# Nanobody design against a Mycobacteriales Immunity protein 35 domain

The target is an Immunity protein 35 domain-containing protein from Mycobacteriales, possibly a single domain of it.

Target sequence: MNEMDPNTARMRAVEAIDKLAEAERLGELMIVDSAIVETKEAWYFPYDAVAFVVHGDITAALAGNVPVRVPRDGSALTYEAPAQW

Starting nanobody, numbered sequentially along the chain: QVQLQESGGGLVQAGGSLRLSCAASGHTSSINAMGWFRQAPGKEREFVGAILFILDLTSYADSVKDRFTISRDNAKNTVYLEMNNLKPEDTAVYYCAASVDGPYPISSPRGYDYWGQGTQVTVSS

Predicted complex (target, then binder):
Amino acid sequence: MNEMDPNTARMRAVEAIDKLAEAERLGELMIVDSAIVETKEAWYFPYDAVAFVVHGDITAALAGNVPVRVPRDGSALTYEAPAQW
Amino acid sequence: QVQLQESGGGLVQAGGSLRLSCAASGHTSSINAMGWFRQAPGKEREFVGAILFILDLTSYADSVKDRFTISRDNAKNTVYLEMNNLKPEDTAVYYCAASVDGPYPISSPRGYDYWGQGTQVTVSS
Repeated sequence: MNEMDPNTARMRAVEAIDKLAEAERLGELMIVDSAIVETKEAWYFPYDAVAFVVHGDITAALAGNVPVRVPRDGSALTYEAPAQW
Repeated sequence: QVQLQESGGGLVQAGGSLRLSCAASGHTSSINAMGWFRQAPGKEREFVGAILFILDLTSYADSVKDRFTISRDNAKNTVYLEMNNLKPEDTAVYYCAASVDGPYPISSPRGYDYWGQGTQVTVSS
């Protein structure tokens, strides 16, 4: 199996956080692109509330929002922080 | 299990200061944020401020910004709320809360899994 394209990995992470936002009634979420971490095994996509990231409303910042981990080999994504985080 | 105990409440004159403490015990390594909320008689519980442990980010309600400061002492598993220039409208029961699960907005009481019993703060005019 070819390694996953980084744009595909990001799209999977976006789909995951959109589902999470709907399920937990969190409002609009987004990937924090400047904080993406990649390793040989996976991409790690941090996310937070648009109200915080875009509009600076620090009362909207999330607690417990570990990144979306998307494995390069195409296996199932998880919510997991990278080792150095 | 996490247990929270507030202390430091009392009666103070307007313009005065108080420092509240919230000591956490039990499985404290699982806490990722701690918040302060308050409730005046006949009103809904109101967000005062919080600290995110991972980001080391503090957040405050507009009504207390520049007057209140949240800090923590990791060695003692204790979070503090320093309240300055107190006003009669700050009169309330103040609650400490801890979040171990997420994701939730730090300003939302639903994101906090453990709550203290509260400490009364009364600000006389």

All structures and binding effects described here were computed rather than measured.

## 1. P103F

P103, in the binder's CDR3, rested against target L20, L26 and N65. With phenylalanine there, the design was predicted to bind far worse, and the starting sequence remained the template. No reliable binding arrangement emerged, so the new contacts could not be read. The larger ring may have fitted poorly, or the loop may have needed proline's backbone constraint.

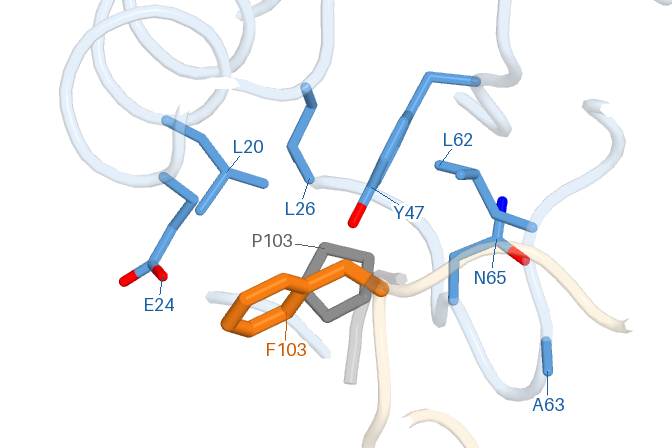
P103F, with the old side chain in gray, the new one in orange, and target residues including L20, L26 and N65 in blue. Each close-up shows one of several predicted models, with close polar atoms joined by dashes; a bond that most other predictions lack is treated as absent in the text.

## 2. Y104V

The next CDR3 residue, Y104, made a backbone-to-backbone hydrogen bond with target A63. The calculation strongly disfavored valine, which was dropped. Again the nanobody could not be placed with confidence. Valine has the same backbone bonding groups, so the loss probably came from its short, branched side chain supporting the loop differently.

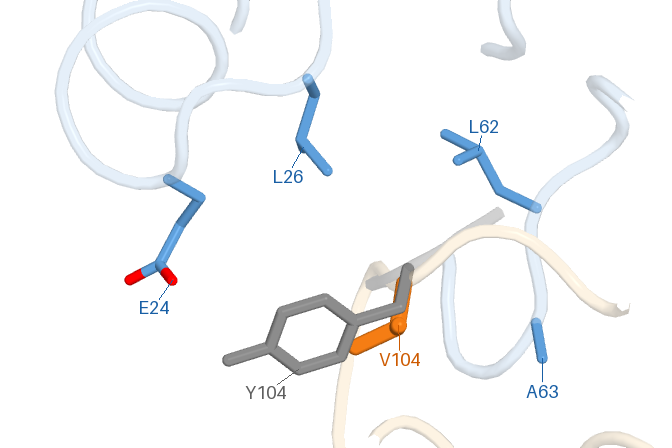
Y104V beside target E24, L26, L62 and A63.

## 3. P105T

In the template, CDR3 residue P105 lay against target L62. Threonine left predicted binding about the same and was not adopted. It touched target A60 instead, suggesting that one small contact could stand in for another and that proline's rigidity was dispensable here.

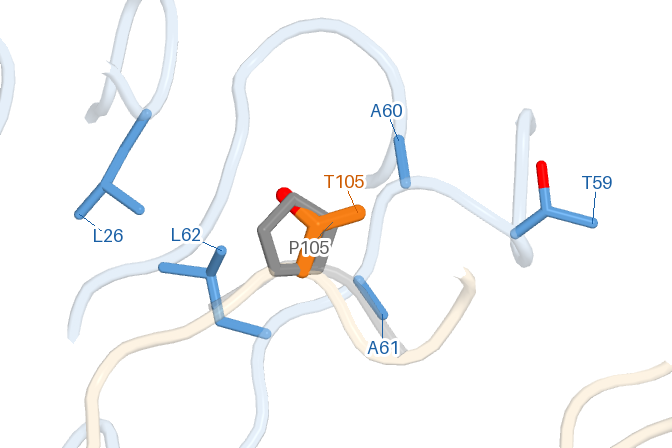
P105T near target L26, A60 and L62.

## 4. T58P

T58, in the binder's CDR2, only grazed target I58. The modelled interface improved with proline, and T58P entered the template. P58 made equally faint contact, so the contacts did not explain the gain. Proline may have stiffened the segment between binder L57 and S59, both of which met the target.

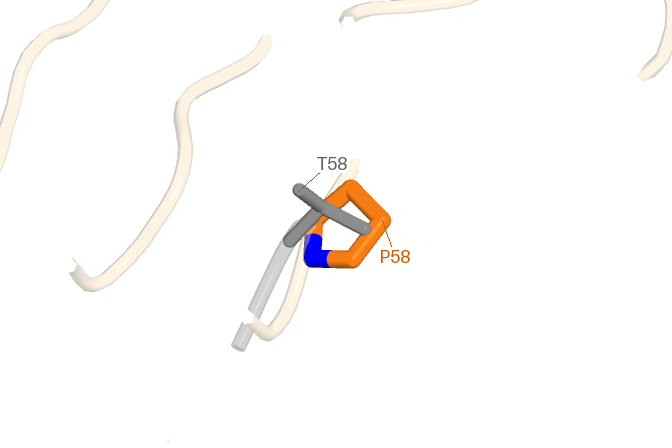
T58P, with no target residue close enough to be drawn.

## 5. I54R

CDR2 residue I54 had no lasting contact with the target. Arginine was expected to help greatly and was carried forward. R54 reached target W85, the last residue of that chain, while N32 in the binder's CDR1 gained contact with target A63. Arginine's length probably let it span the gap, and its flat, positively charged tip is well suited to lying against a tryptophan ring.

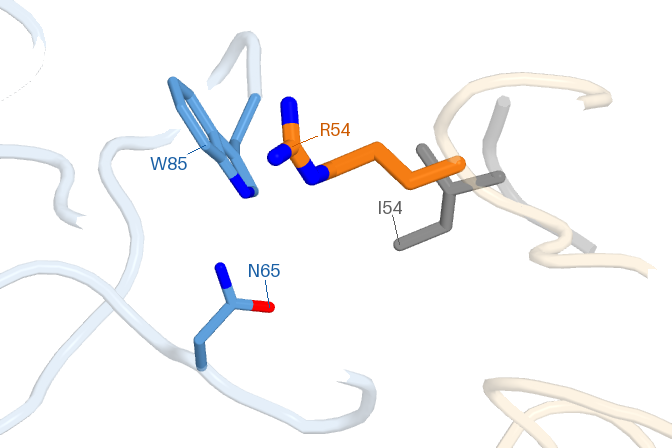
I54R with target N65 and W85.

## 6. I106V/P109V

Both edits fell in CDR3. I106 touched target T59 and shared a backbone hydrogen bond with target A61, whereas P109 had no persistent target contact. The pair was favored by the calculation and joined the template.

V106 kept the same interactions, and V109 stayed clear of the target. Elsewhere, binder N32 shifted from target A63 to G64, binder P103 gained target L62, and binder S59 exchanged a hydrogen bond to the target T59 backbone for side-chain packing with that residue. The loops may have settled more closely onto the surface, but neither edit could be credited alone.

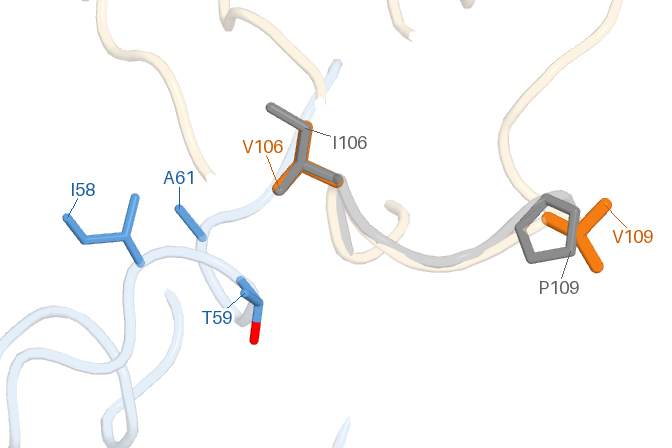
I106V/P109V with target I58, T59 and A61.

## 7. P103A

By now, binder P103 nestled among target L20, Y47, L62 and N65. Alanine was predicted to bind much worse, so proline stayed. A103 merely brushed those residues, and new contacts from binder N32, A33 and S99 to target A63 and G64 did not compensate. A methyl group probably left this largely hydrophobic hollow underfilled, while also loosening the loop.

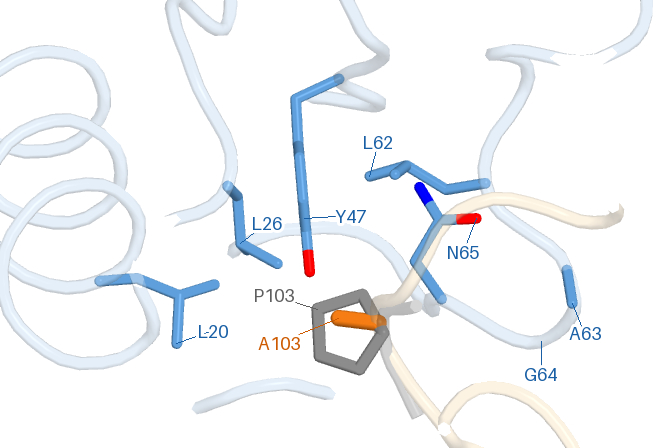
P103A among target L20, Y47, L62 and N65.

## 8. S107D

CDR3 residue S107 sat against target T59 and hydrogen-bonded to its backbone through both main chain and side chain. The modelled interface deteriorated with aspartate, and the template was unchanged. D107 still touched T59 but lost the hydrogen bonds, and a salt bridge between binder R110 and target E24 also disappeared. Serine's hydroxyl can donate a hydrogen bond to a backbone carbonyl, whereas a charged aspartate cannot, which likely unsettled this end of the loop.

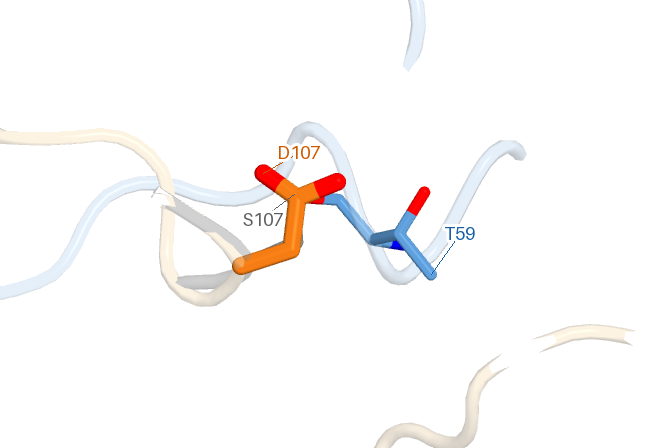
S107D next to target T59.

## 9. L52I/S59K

In CDR2, L52 contacted target A63, and S59 contacted target I58 and T59. Together, the edits were expected to hurt badly, and neither was kept. I52 only skimmed target A61 and L62. K59 met target F52 and I58, while binder L55 and L57 both lost their hold on F52. The long lysine may have displaced those leucines, or isoleucine's branching may have shifted the loop. The trial could not separate the two effects.

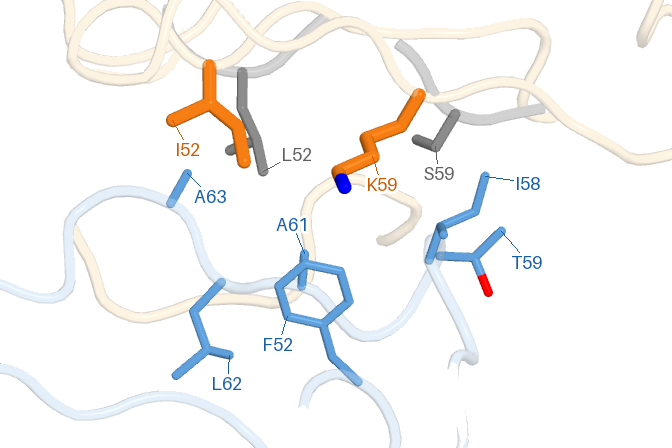
L52I/S59K with target F52, I58, T59 and A63 among the residues drawn.

## 10. P103Y

Tyrosine replaced the binder proline that touched target L20, Y47, L62 and N65. The calculation disfavored it, leaving the template as it was. Y103 retained L20 and reached target E24, with which it formed a hydrogen bond, but it gave up the other partners. Binder S107 also lost its main-chain bond to target T59. The ring seemed to point out of the hollow, and the added polar contact apparently did not repay the lost fit.

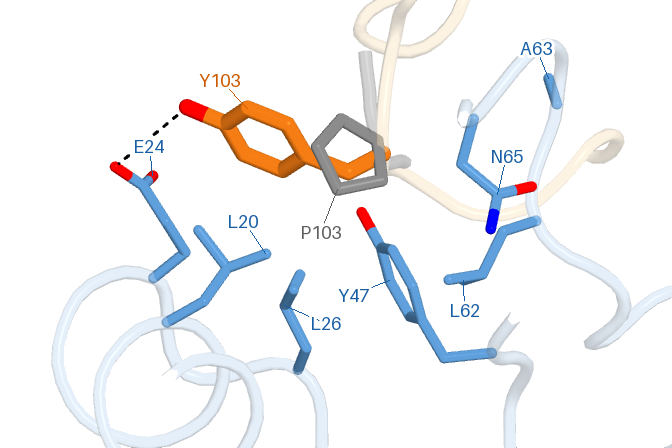
P103Y with target L20, E24, Y47, L62 and N65.

## 11. G102Q

G102, in CDR3, made only glancing contact with target A63 and G64. The glutamine variant was predicted to bind worse and was set aside. Q102 formed a backbone hydrogen bond with G64, and binder S99 also bonded there, but binder N32, L52 and S59 lost contacts with target G64, A63 and T59, respectively. Glycine's small size or backbone freedom may have allowed the surrounding loops to sit better.

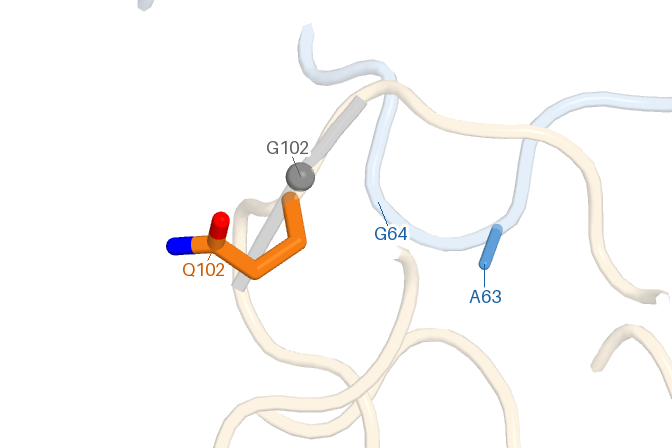
G102Q beside target A63 and G64.

## 12. Y104F

This edit removed the hydroxyl from binder Y104, whose backbone bonded to target A63. Predicted binding was essentially unchanged, and tyrosine was retained. F104 preserved the backbone bond, so the hydroxyl appeared unnecessary. The salt bridge from binder R110 to target E24 vanished with no evident net cost.

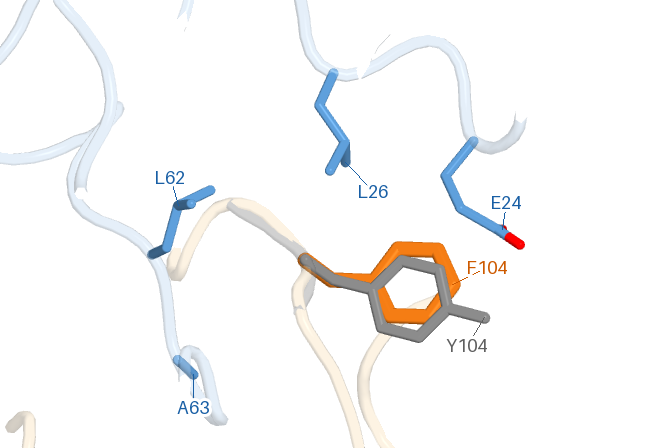
Y104F near target E24, L26, L62 and A63.

## 13. Y104W

Tryptophan put a larger ring at the same binder position, where the backbone paired with target A63. The calculation showed no clear preference, so the template stood. W104 maintained that pairing, and the bridge from binder R110 to target E24 was again lost. With all three aromatics comparable and valine poor in the earlier template, a ring seemed useful here, perhaps for supporting the loop.

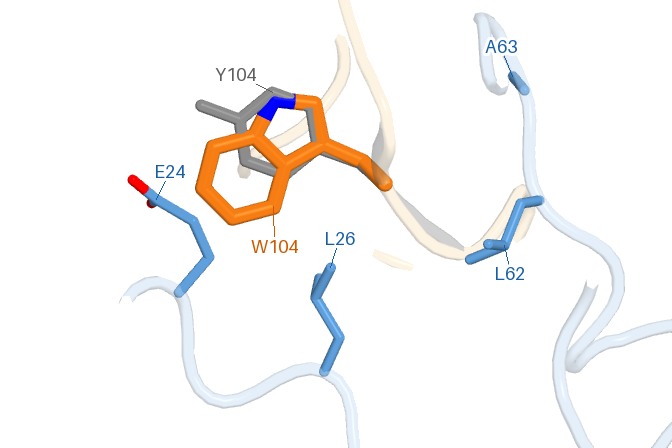
Y104W near target E24, L26, L62 and A63.

## 14. P105W

Binder P105, still resting on target L62, was exchanged for tryptophan. This was expected to hurt, and the edit was discarded. W105 touched target L26, A60 and L62 and hydrogen-bonded to the L26 backbone. However, binder P103 lost target Y47, binder S59 lost its packing with target T59, and the R110 salt bridge broke. Since threonine had been tolerated, bulk was the likelier problem, nudging neighbors out of place.

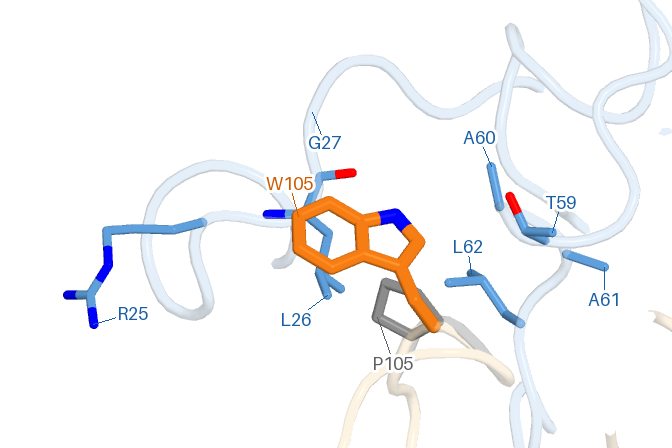
P105W with target L26, A60 and L62 among the residues drawn.

## 15. P103F

Phenylalanine was tried again at binder position 103, now in the template where proline contacted target L20, Y47, L62 and N65. The modelled interface deteriorated, and proline was kept. This time the contacts could be read: F103 leaned on target L20 and E24, binder P105 lost target L62, and binder S107 lost its main-chain bond to target T59. The resemblance to P103Y suggested that the ring, rather than tyrosine's hydroxyl, disturbed the loop.

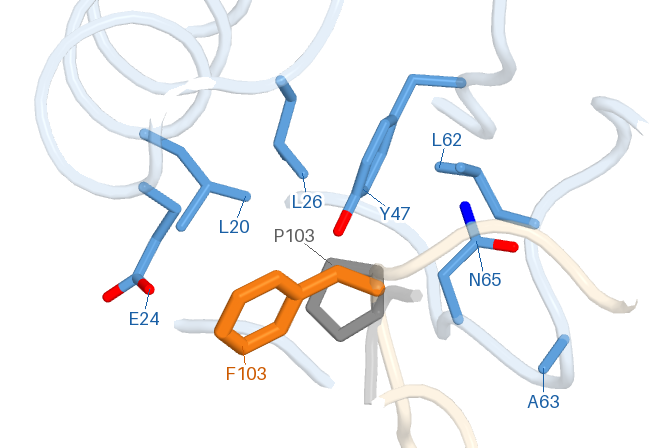
P103F with target L20, E24, Y47, L62 and N65.

## 16. P103V

Valine offered a side chain near proline's size at the binder position facing target L20, Y47, L62 and N65. It was disfavored by the calculation and not taken forward. V103 held only L20, while binder P105 and S107 suffered the same losses as with phenylalanine. Smaller, similar and larger replacements had all fared worse, which pointed to proline's particular shape and backbone constraint.

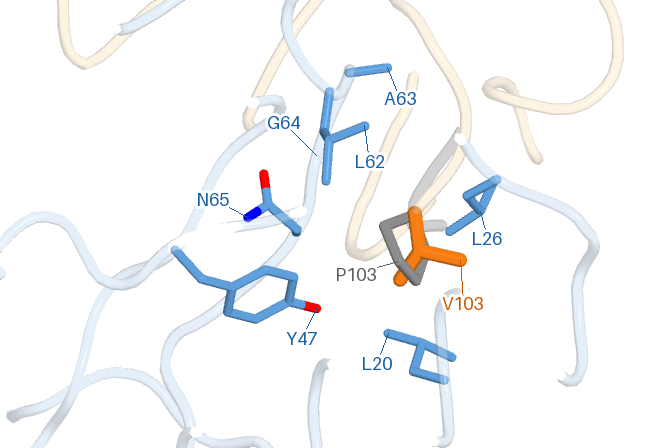
P103V among target L20, Y47, L62 and N65.

## The resulting design

The best design was the template reached in trial 6, carrying I54R/T58P/I106V/P109V. It was predicted to bind far better than the start, and its interface was modelled with confidence.

Final sequence: QVQLQESGGGLVQAGGSLRLSCAASGHTSSINAMGWFRQAPGKEREFVGAILFRLDLPSYADSVKDRFTISRDNAKNTVYLEMNNLKPEDTAVYYCAASVDGPYPVSSVRGYDYWGQGTQVTVSS

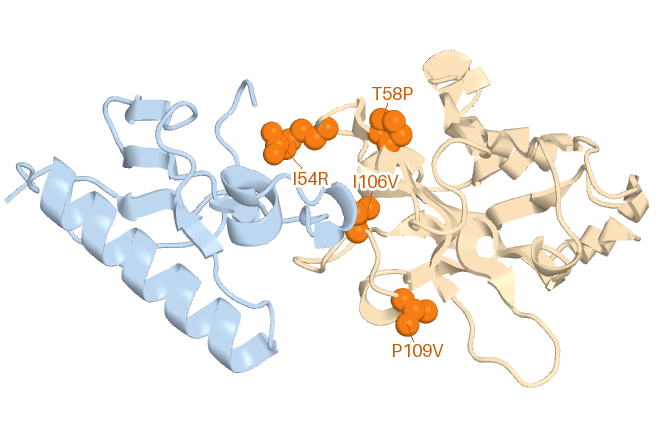
The whole final complex, with the target in pale blue, the binder in pale orange and the side chains that differ from the start as orange spheres.

## What this target wants from a binder

The predictions favored a CDR3 running along target residues T59 to N65, with binder positions 104, 106 and 107 making backbone hydrogen bonds to target A63, A61 and T59. Within that loop, they preferred glycine at 102, proline at 103 for the hollow by target L20, Y47 and L62, an aromatic at 104, a compact residue at 105 and serine at 107. Valines at 106 and 109 were supported only as a pair.

In CDR2, the largest predicted gain came from arginine at 54 reaching target W85, and proline at 58 also helped. The best model kept binder L55 and L57 against target F52, binder L52 against target A63, and binder S59 against target I58 and T59.

The calculations argued against replacing P103, and against glutamine at 102, valine at 104, tryptophan at 105, aspartate at 107 and the L52I/S59K combination. The salt bridge from binder R110 to target E24 appeared expendable. Added hydrogen bonds were not favored when they came at the expense of the loops' existing fit.